A methionine on a helix of the target, a bacterial response regulator receiver protein, lies in the middle of the binding site. Two arginines flank it, and a neighbouring strand presents a tyrosine and an aspartate.

The target sequence is: MSTQPIKVVLIDDEEEFSSTLAERLTLRGYETQTAASGEAGLDLVSNQPFDIAILDLLMPGMSGLDTLRQIKSLTPELPVVLLTGHGSTREGMEGMRLGAFDYLMKPLDINELTKKILSAVKN

The starting design is a helical minibinder of 94 residues: SSAEEEKEVERLELELFKILAEIGRTARDIANAPKLSEENRRRLKELDKRHAALIDELLAEEDVERLKELIKRAKELLEEVKELAAKVAEENRQ

Computed backbone of the complex, before any changes:
Amino acid sequence: MSTQPIKVVLIDDEEEFSSTLAERLTLRGYETQTAASGEAGLDLVSNQPFDIAILDLLMPGMSGLDTLRQIKSLTPELPVVLLTGHGSTREGMEGMRLGAFDYLMKPLDINELTKKILSAVKN
Amino acid sequence: SSAEEEKEVERLELELFKILAEIGRTARDIANAPKLSEENRRRLKELDKRHAALIDELLAEEDVERLKELIKRAKELLEEVKELAAKVAEENRQ
């Protein structure tokens, strides 16, 4: 059986949320790295392979949509799941138009997230 | 009031977004089925074109009545995509 861990990059500026989510995913067997900004996320995806990106749309500085555009330009095959909430519905819609794989609403249900991850990587 | 209209627009946009996203996920599941006949593939392409058009219209609309119309069309499309998904799933059980 292939047990290569699924490599996840989590791009979200809320560090307590990110570290908690990354810990939860690690306990479930994922290899998770976090980036606190779009720029940091792009650096990670440019320098190493990932199986999926989880991208928050509401970040200070470089926007989530700009980050998505650049991920799709640099690594078009990398599936991206958007994290959206109140006040980012239109950004979520534009992200789906730009080729995001799917979205999740905050507050996050980790069981839904793991379903989206597995769907995106198609074991 | 204008605040009430903004809340209604936001509510409708969220509803429409959820429907359009479900269409997209369902269409992708169909596309990735192990067996997909040419008839079903052609039907999927037709549905995908309608999906893309609805997304483009949503991104251009902030009018409550237009959003309600888009929601109605999106619900109809979701039903058609679900029907195709069920057909493809049944064909893949044998």

All structures and effects described here come from computation, not from experiment.

On the binder's first helix, Phe17 lies among the target's Thr89, Gly92, Met93, Met96 and Tyr103, while Arg25 and Arg28 reach target Asp102 and Phe101. The second helix runs past the target's Arg90, Met93 and Arg97. Each round makes a replacement in the parent sequence, meaning the best binder design so far.

Does Leu20Ile, on the first helix, improve the binder's predicted affinity? No, it holds about steady, and the parent sequence stays. Neither leucine nor its isomer makes a lasting contact with the target in this comparison, so moving the branch of the side chain probably changes little at the interface.

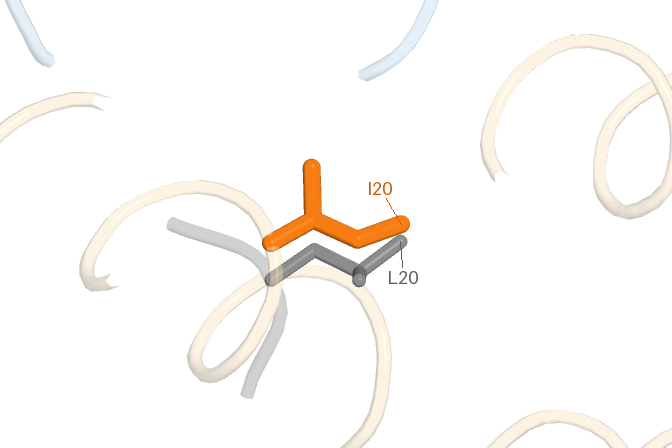
Leu20Ile is shown with the old side chain in gray and the new one in orange; target residues, blue in close-ups, are too distant to be drawn here. The close-ups each come from a single predicted structure, whose polar contacts are dashed; the text counts only contacts that most of the models share.

Is predicted binding preserved in the Arg25Lys variant? It is preserved and improved, and Lys25 is carried forward. Like arginine, this first-helix lysine rests against target Asp102 and forms a salt bridge with it, close to the like charge of target Lys116. It also touches target Met96. The slimmer side chain may fit its hydrocarbon stem against the methionine while keeping the charge pair.

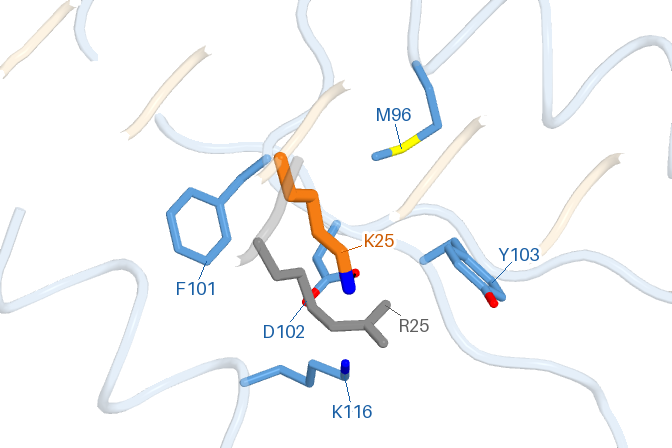
Arg25Lys is shown with target Met96, Phe101, Asp102, Tyr103 and Lys116.

What is the expected effect of Leu58Phe, on the second helix? It is expected to enhance binding greatly, and Phe58 joins Lys25 in the parent sequence. Just before the replacement, the leucine offers only a backbone hydrogen bond to target Arg90. Phenylalanine keeps that bond and lays its ring against target Arg90 and Met93, while binder Leu59 gains contact with target Glu94. A broad, flat ring suits both methionine and the long stem of arginine, which plausibly explains the gain.

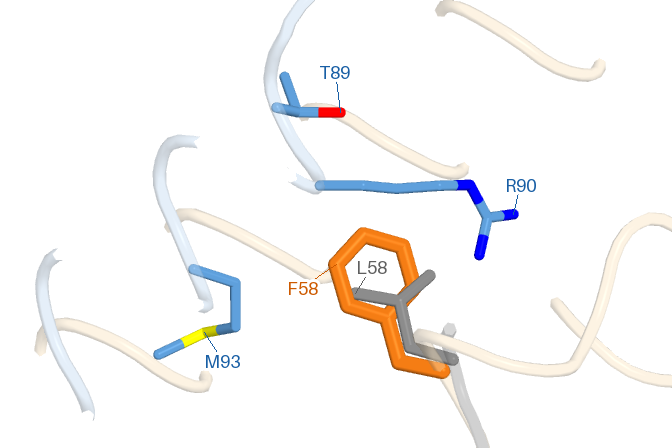
Leu58Phe is shown with target Thr89, Arg90 and Met93.

Is the Glu62Gly variant predicted to bind better than, worse than or the same as the parent sequence? About the same, so it is not kept. This loop glutamate only grazes target Arg90, and glycine has no lasting contact. Binder Glu61 loses its backbone hydrogen bond to that arginine while binder Phe58 gains contact with target Thr89, small changes that may offset each other.

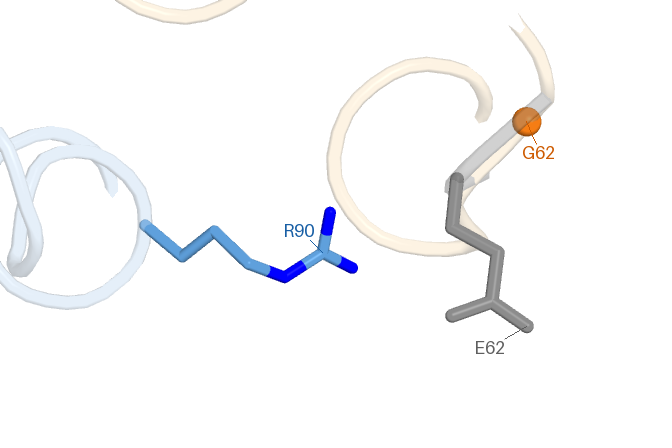
Glu62Gly is shown with target Arg90.

Following Arg28Phe, on the first helix, how does the binder compare with the parent sequence? It is predicted to bind worse, and Arg28 stays. The arginine lies against target Phe101 and hydrogen-bonds to its backbone. Phenylalanine cannot make that bond and instead meets target Arg97, Leu98 and Gly99 in a shifted pose. Binder Asp48 gains a salt bridge to target Arg97, but binder Glu13 loses its own to target Arg90. The new contacts apparently do not repay the loss of the old ones.

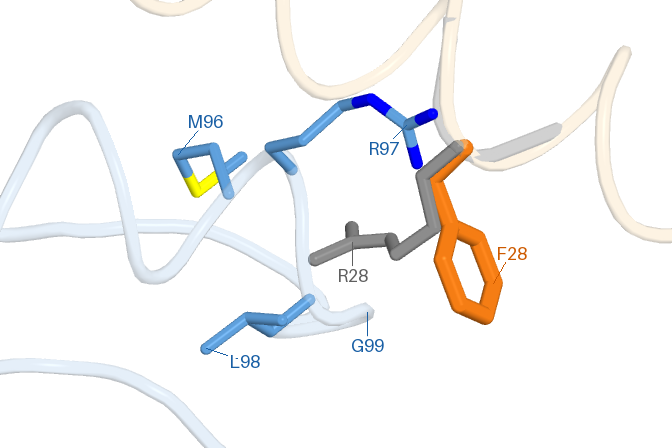
Arg28Phe is shown with target Met96, Arg97, Leu98 and Gly99, the old binder laid onto the new pose.

Does Asp56Tyr, on the second helix, improve affinity? No, predicted affinity drops, and the replacement is set aside. The aspartate forms a salt bridge with target Arg97, whereas the uncharged tyrosine finds no stable partner. Binder Leu59 also loses touch with target Glu94. The missing charge pair is the likeliest cause.

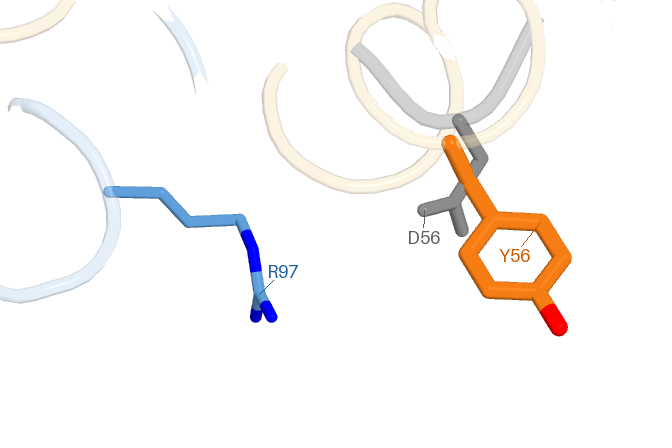
Asp56Tyr is shown with target Arg97.

Is binding preserved in the Lys18Thr variant? Yes, it is essentially preserved in the prediction, and the parent sequence is unchanged. Lysine and threonine at this first-helix position both just brush target Tyr103, which suggests that neither the length nor the charge of lysine contributes much.

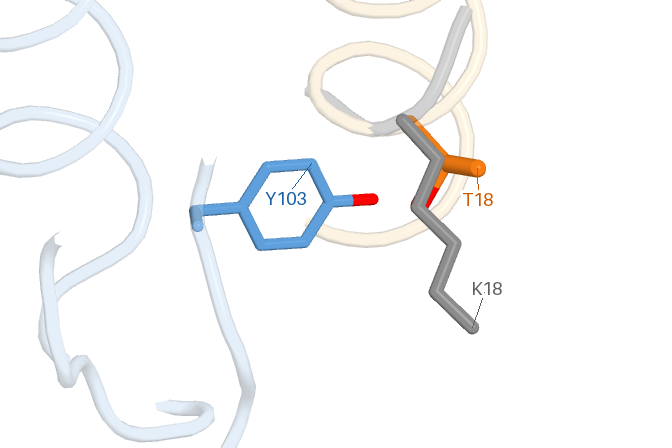
Lys18Thr is shown with target Tyr103.

What effect is Arg28Tyr expected to have? It is expected to diminish binding greatly and is not carried forward. Like phenylalanine, tyrosine gives up target Phe101 and settles against target Arg97, Leu98 and Gly99. Binder Leu59 also parts from target Glu94. Although the hydroxyl can donate a hydrogen bond, the rigid ring seems unable to deliver it to the backbone that arginine reaches.

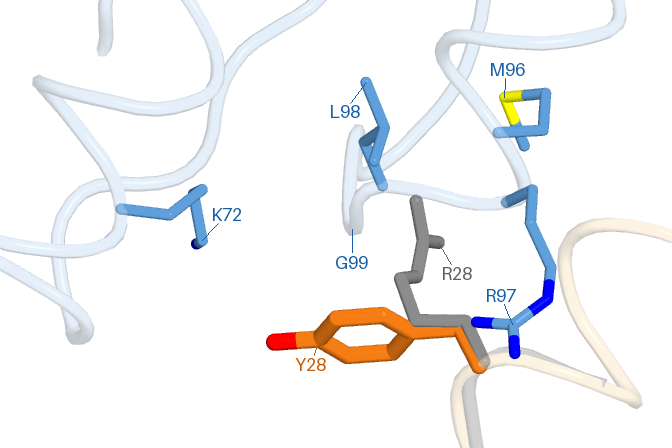
Arg28Tyr is shown with target Lys72, Met96, Arg97, Leu98 and Gly99, the old binder laid onto the new pose.

Is the Lys25His variant better than, worse than or the same as the parent sequence in predicted binding? Worse, so Lys25 remains. Histidine still touches target Asp102, but a hydrogen bond takes the place of the salt bridge. Contact with target Met96 disappears, as does that between binder Leu59 and target Glu94. Being shorter and mostly neutral, histidine probably cannot serve both the acid and the methionine as lysine does.

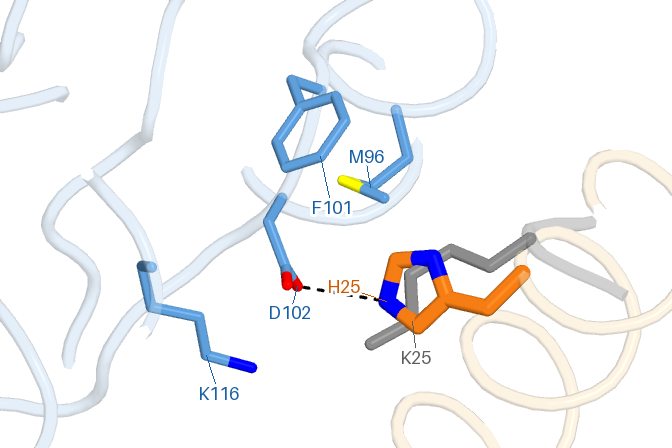
Lys25His is shown with target Met96, Phe101, Asp102 and Lys116.

Following Phe58Glu, how does the binder compare with the parent sequence? It is predicted to bind far worse, and Phe58 is retained. The ring covers target Arg90 and Met93, while the glutamate variant cannot be placed reliably on the target, so its contacts are unknown. An acid near an arginine might look attractive, but the results with leucine, phenylalanine and glutamate together suggest that this position needs a broad nonpolar surface.

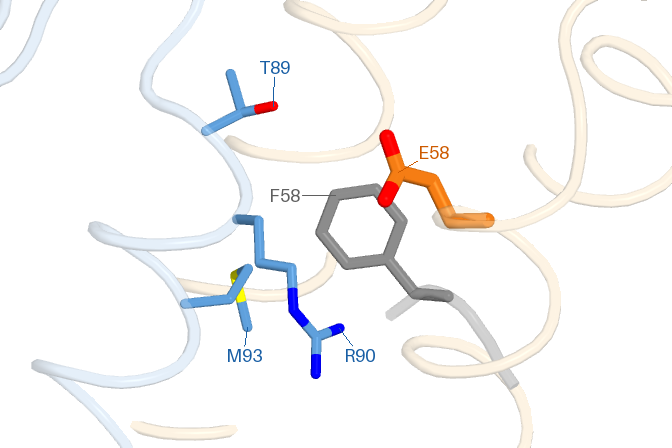
Phe58Glu is shown with target Thr89, Arg90 and Met93.

Does Ala21Leu, on the first helix, improve affinity? No, predicted affinity drops sharply, and alanine stays. Its methyl group sits against target Met96 and Tyr103. Leucine touches both and adds target Met93, yet binder Lys25 no longer rests on target Met96 and Asp102, and binder Arg28 loses its hydrogen bond to target Phe101. The larger side chain seems to act as a wedge, gaining contact at its neighbours' expense.

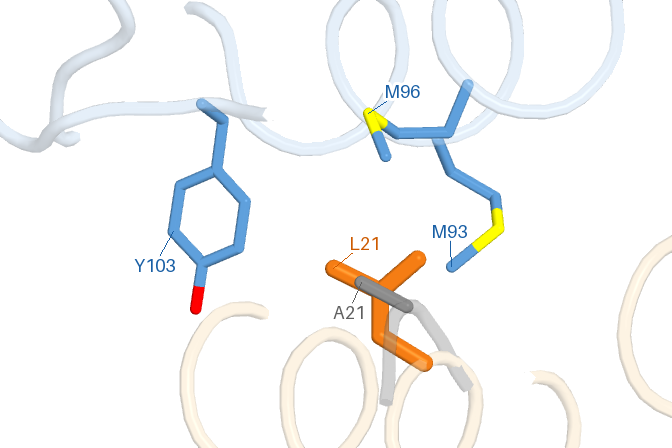
Ala21Leu is shown with target Met93, Met96 and Tyr103.

Is binding preserved in the Arg28Thr variant? No, it is predicted to be greatly reduced, and the parent sequence stands. Threonine loses both the hydrogen bond and the close contact with target Phe101, and it finds nothing in exchange. Taken with the two aromatic replacements, this points to a need for a long, flexible hydrogen-bond donor.

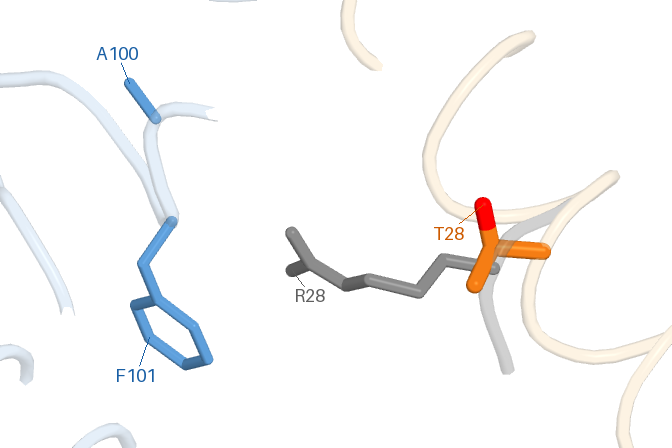
Arg28Thr is shown with target Ala100 and Phe101.

What is the expected effect of Phe17Gln, on the first helix? It is expected to diminish binding severely and is discarded. In the parent sequence the ring nestles among target Thr89, Gly92, Met93 and Tyr103, where glycine's lack of a side chain leaves room. With glutamine, no dependable arrangement of the complex emerges. A flexible polar amide is presumably a poor filler for this largely nonpolar hollow.

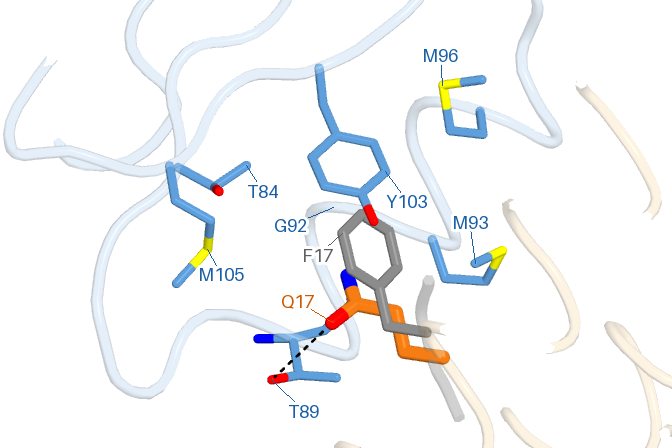
Phe17Gln is shown with target Thr84, Thr89, Gly92, Met93, Met96, Tyr103 and Met105.

Is predicted binding better, worse or the same with Thr26Leu? About the same, so the replacement is not adopted. Although this first-helix position adjoins binder Lys25, neither threonine nor leucine keeps in contact with the target. The added hydrophobic surface appears to have no partner across the interface.

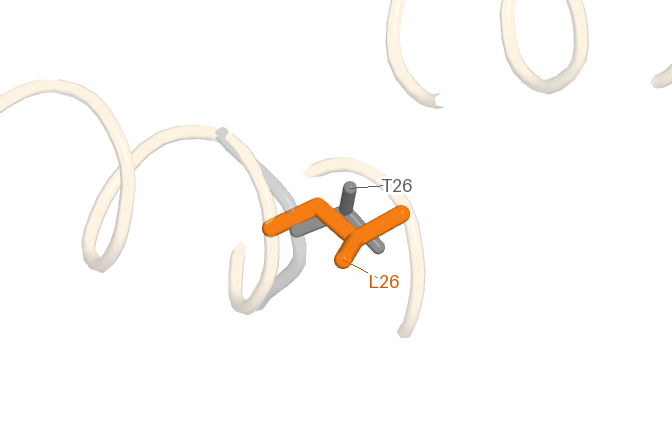
Thr26Leu is shown with no target residue near enough to be drawn.

Following Phe17Tyr, how does the binder compare with the parent sequence? It is predicted to bind far worse, and Phe17 stays. Tyrosine touches the same target residues, Thr89, Gly92, Met93 and Tyr103, though binder Lys25 loses target Met96 and binder Leu59 loses target Glu94. These changes hardly explain so large a drop. One inference, which also fits glutamine, is that the hollow penalizes a polar group buried without a hydrogen-bond partner.

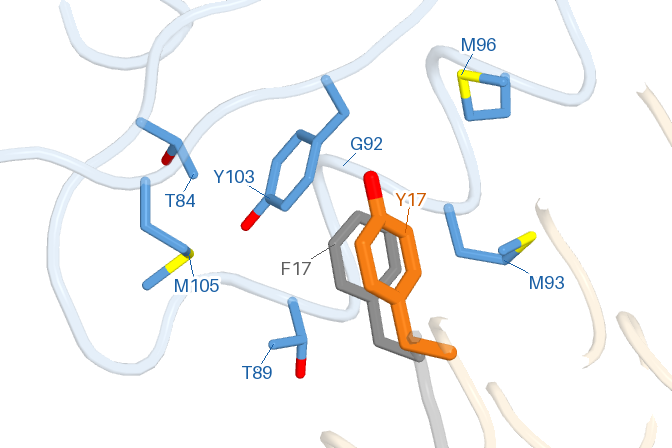
Phe17Tyr is shown with target Thr84, Thr89, Gly92, Met93, Met96, Tyr103 and Met105.

Does Ile55Lys, on the second helix, improve affinity? No, computed affinity falls steeply, and isoleucine is kept. Both side chains lie against target Met93 and Arg97. Binder Leu59 trades target Glu94 for those same two residues, and binder Lys25 loses target Met96. The cost probably comes from placing a positive charge against a nonpolar methionine and beside a positive arginine.

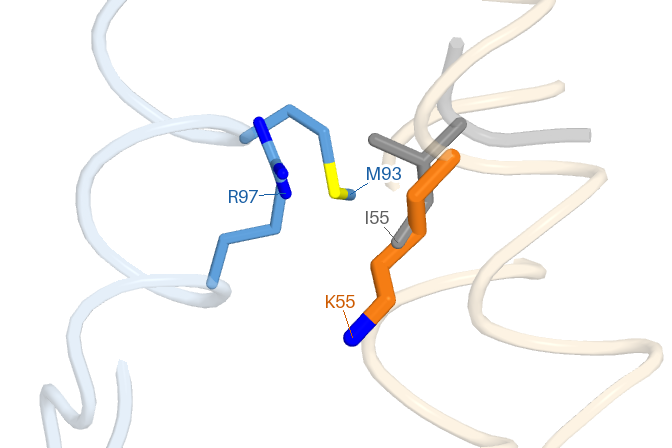
Ile55Lys is shown with target Met93 and Arg97.

Is binding preserved in the Glu13Arg variant? Yes, predicted binding is essentially preserved, and the parent sequence is unchanged. On the first helix, a salt bridge with target Arg90 gives way to two like charges close together. Binder Phe58 and Glu61 also lose their contacts with that arginine, while Phe58 gains target Thr89. The contacts do not explain this tolerance, though an exposed, mobile arginine may be able to adjust at little cost.

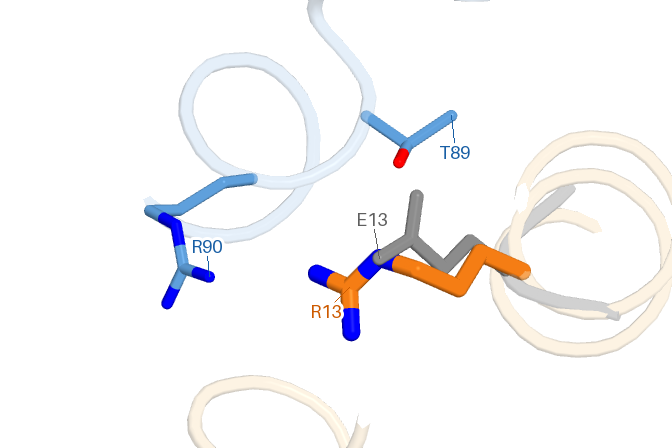
Glu13Arg is shown with target Thr89 and Arg90.

What is the expected effect of Lys18His? It is expected to diminish binding, so Lys18 stays. Lysine only skims target Tyr103, whereas histidine forms a hydrogen bond with it. Since threonine is tolerated here, the lost charge is an unlikely cause, and the contacts leave the drop unexplained. An added hydrogen bond does not guarantee a better design.

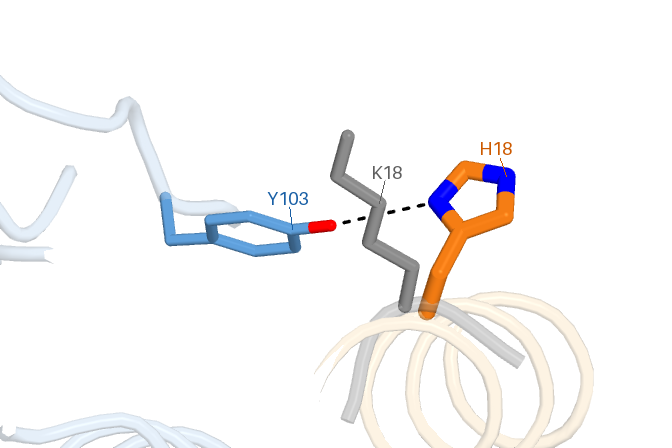
Lys18His is shown with target Tyr103.

The best design overall is Arg25Lys + Leu58Phe, which is predicted to bind far better than the starting design and has a confidently modelled interface. Its sequence is: SSAEEEKEVERLELELFKILAEIGKTARDIANAPKLSEENRRRLKELDKRHAALIDEFLAEEDVERLKELIKRAKELLEEVKELAAKVAEENRQ

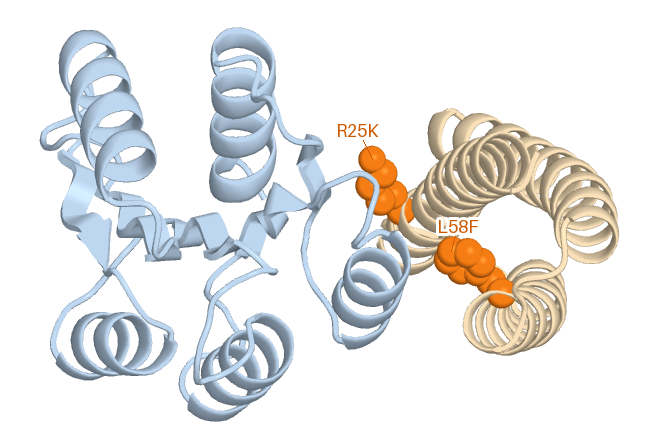
The whole final complex is shown with the target in pale blue, the binder in pale orange and the side chains of Arg25Lys + Leu58Phe as orange spheres.

The predictions favor a binder that surrounds the target's Met93 with closely fitted nonpolar side chains. That means phenylalanine at binder position 17 for the hollow by target Gly92 and Tyr103, phenylalanine at 58 across target Arg90 and Met93, and isoleucine at 55 against target Met93 and Arg97. Binder position 21, facing target Met96 and Tyr103, does better as a small alanine. Around this core, the favored polar partners are binder Lys25 for target Asp102 and Met96, binder Arg28 for the backbone of target Phe101, and binder Asp56 for target Arg97.

In the binder, the predictions disfavor polar groups at 17, even a single hydroxyl, along with an acid at 58, a positive charge at 55 and extra bulk at 21. They also disfavor aromatic or short side chains at 28, tyrosine in place of the acid at 56, and histidine at 18 or 25. Binder positions 13, 20, 26 and 62 each tolerate the one replacement tried, with no predicted gain.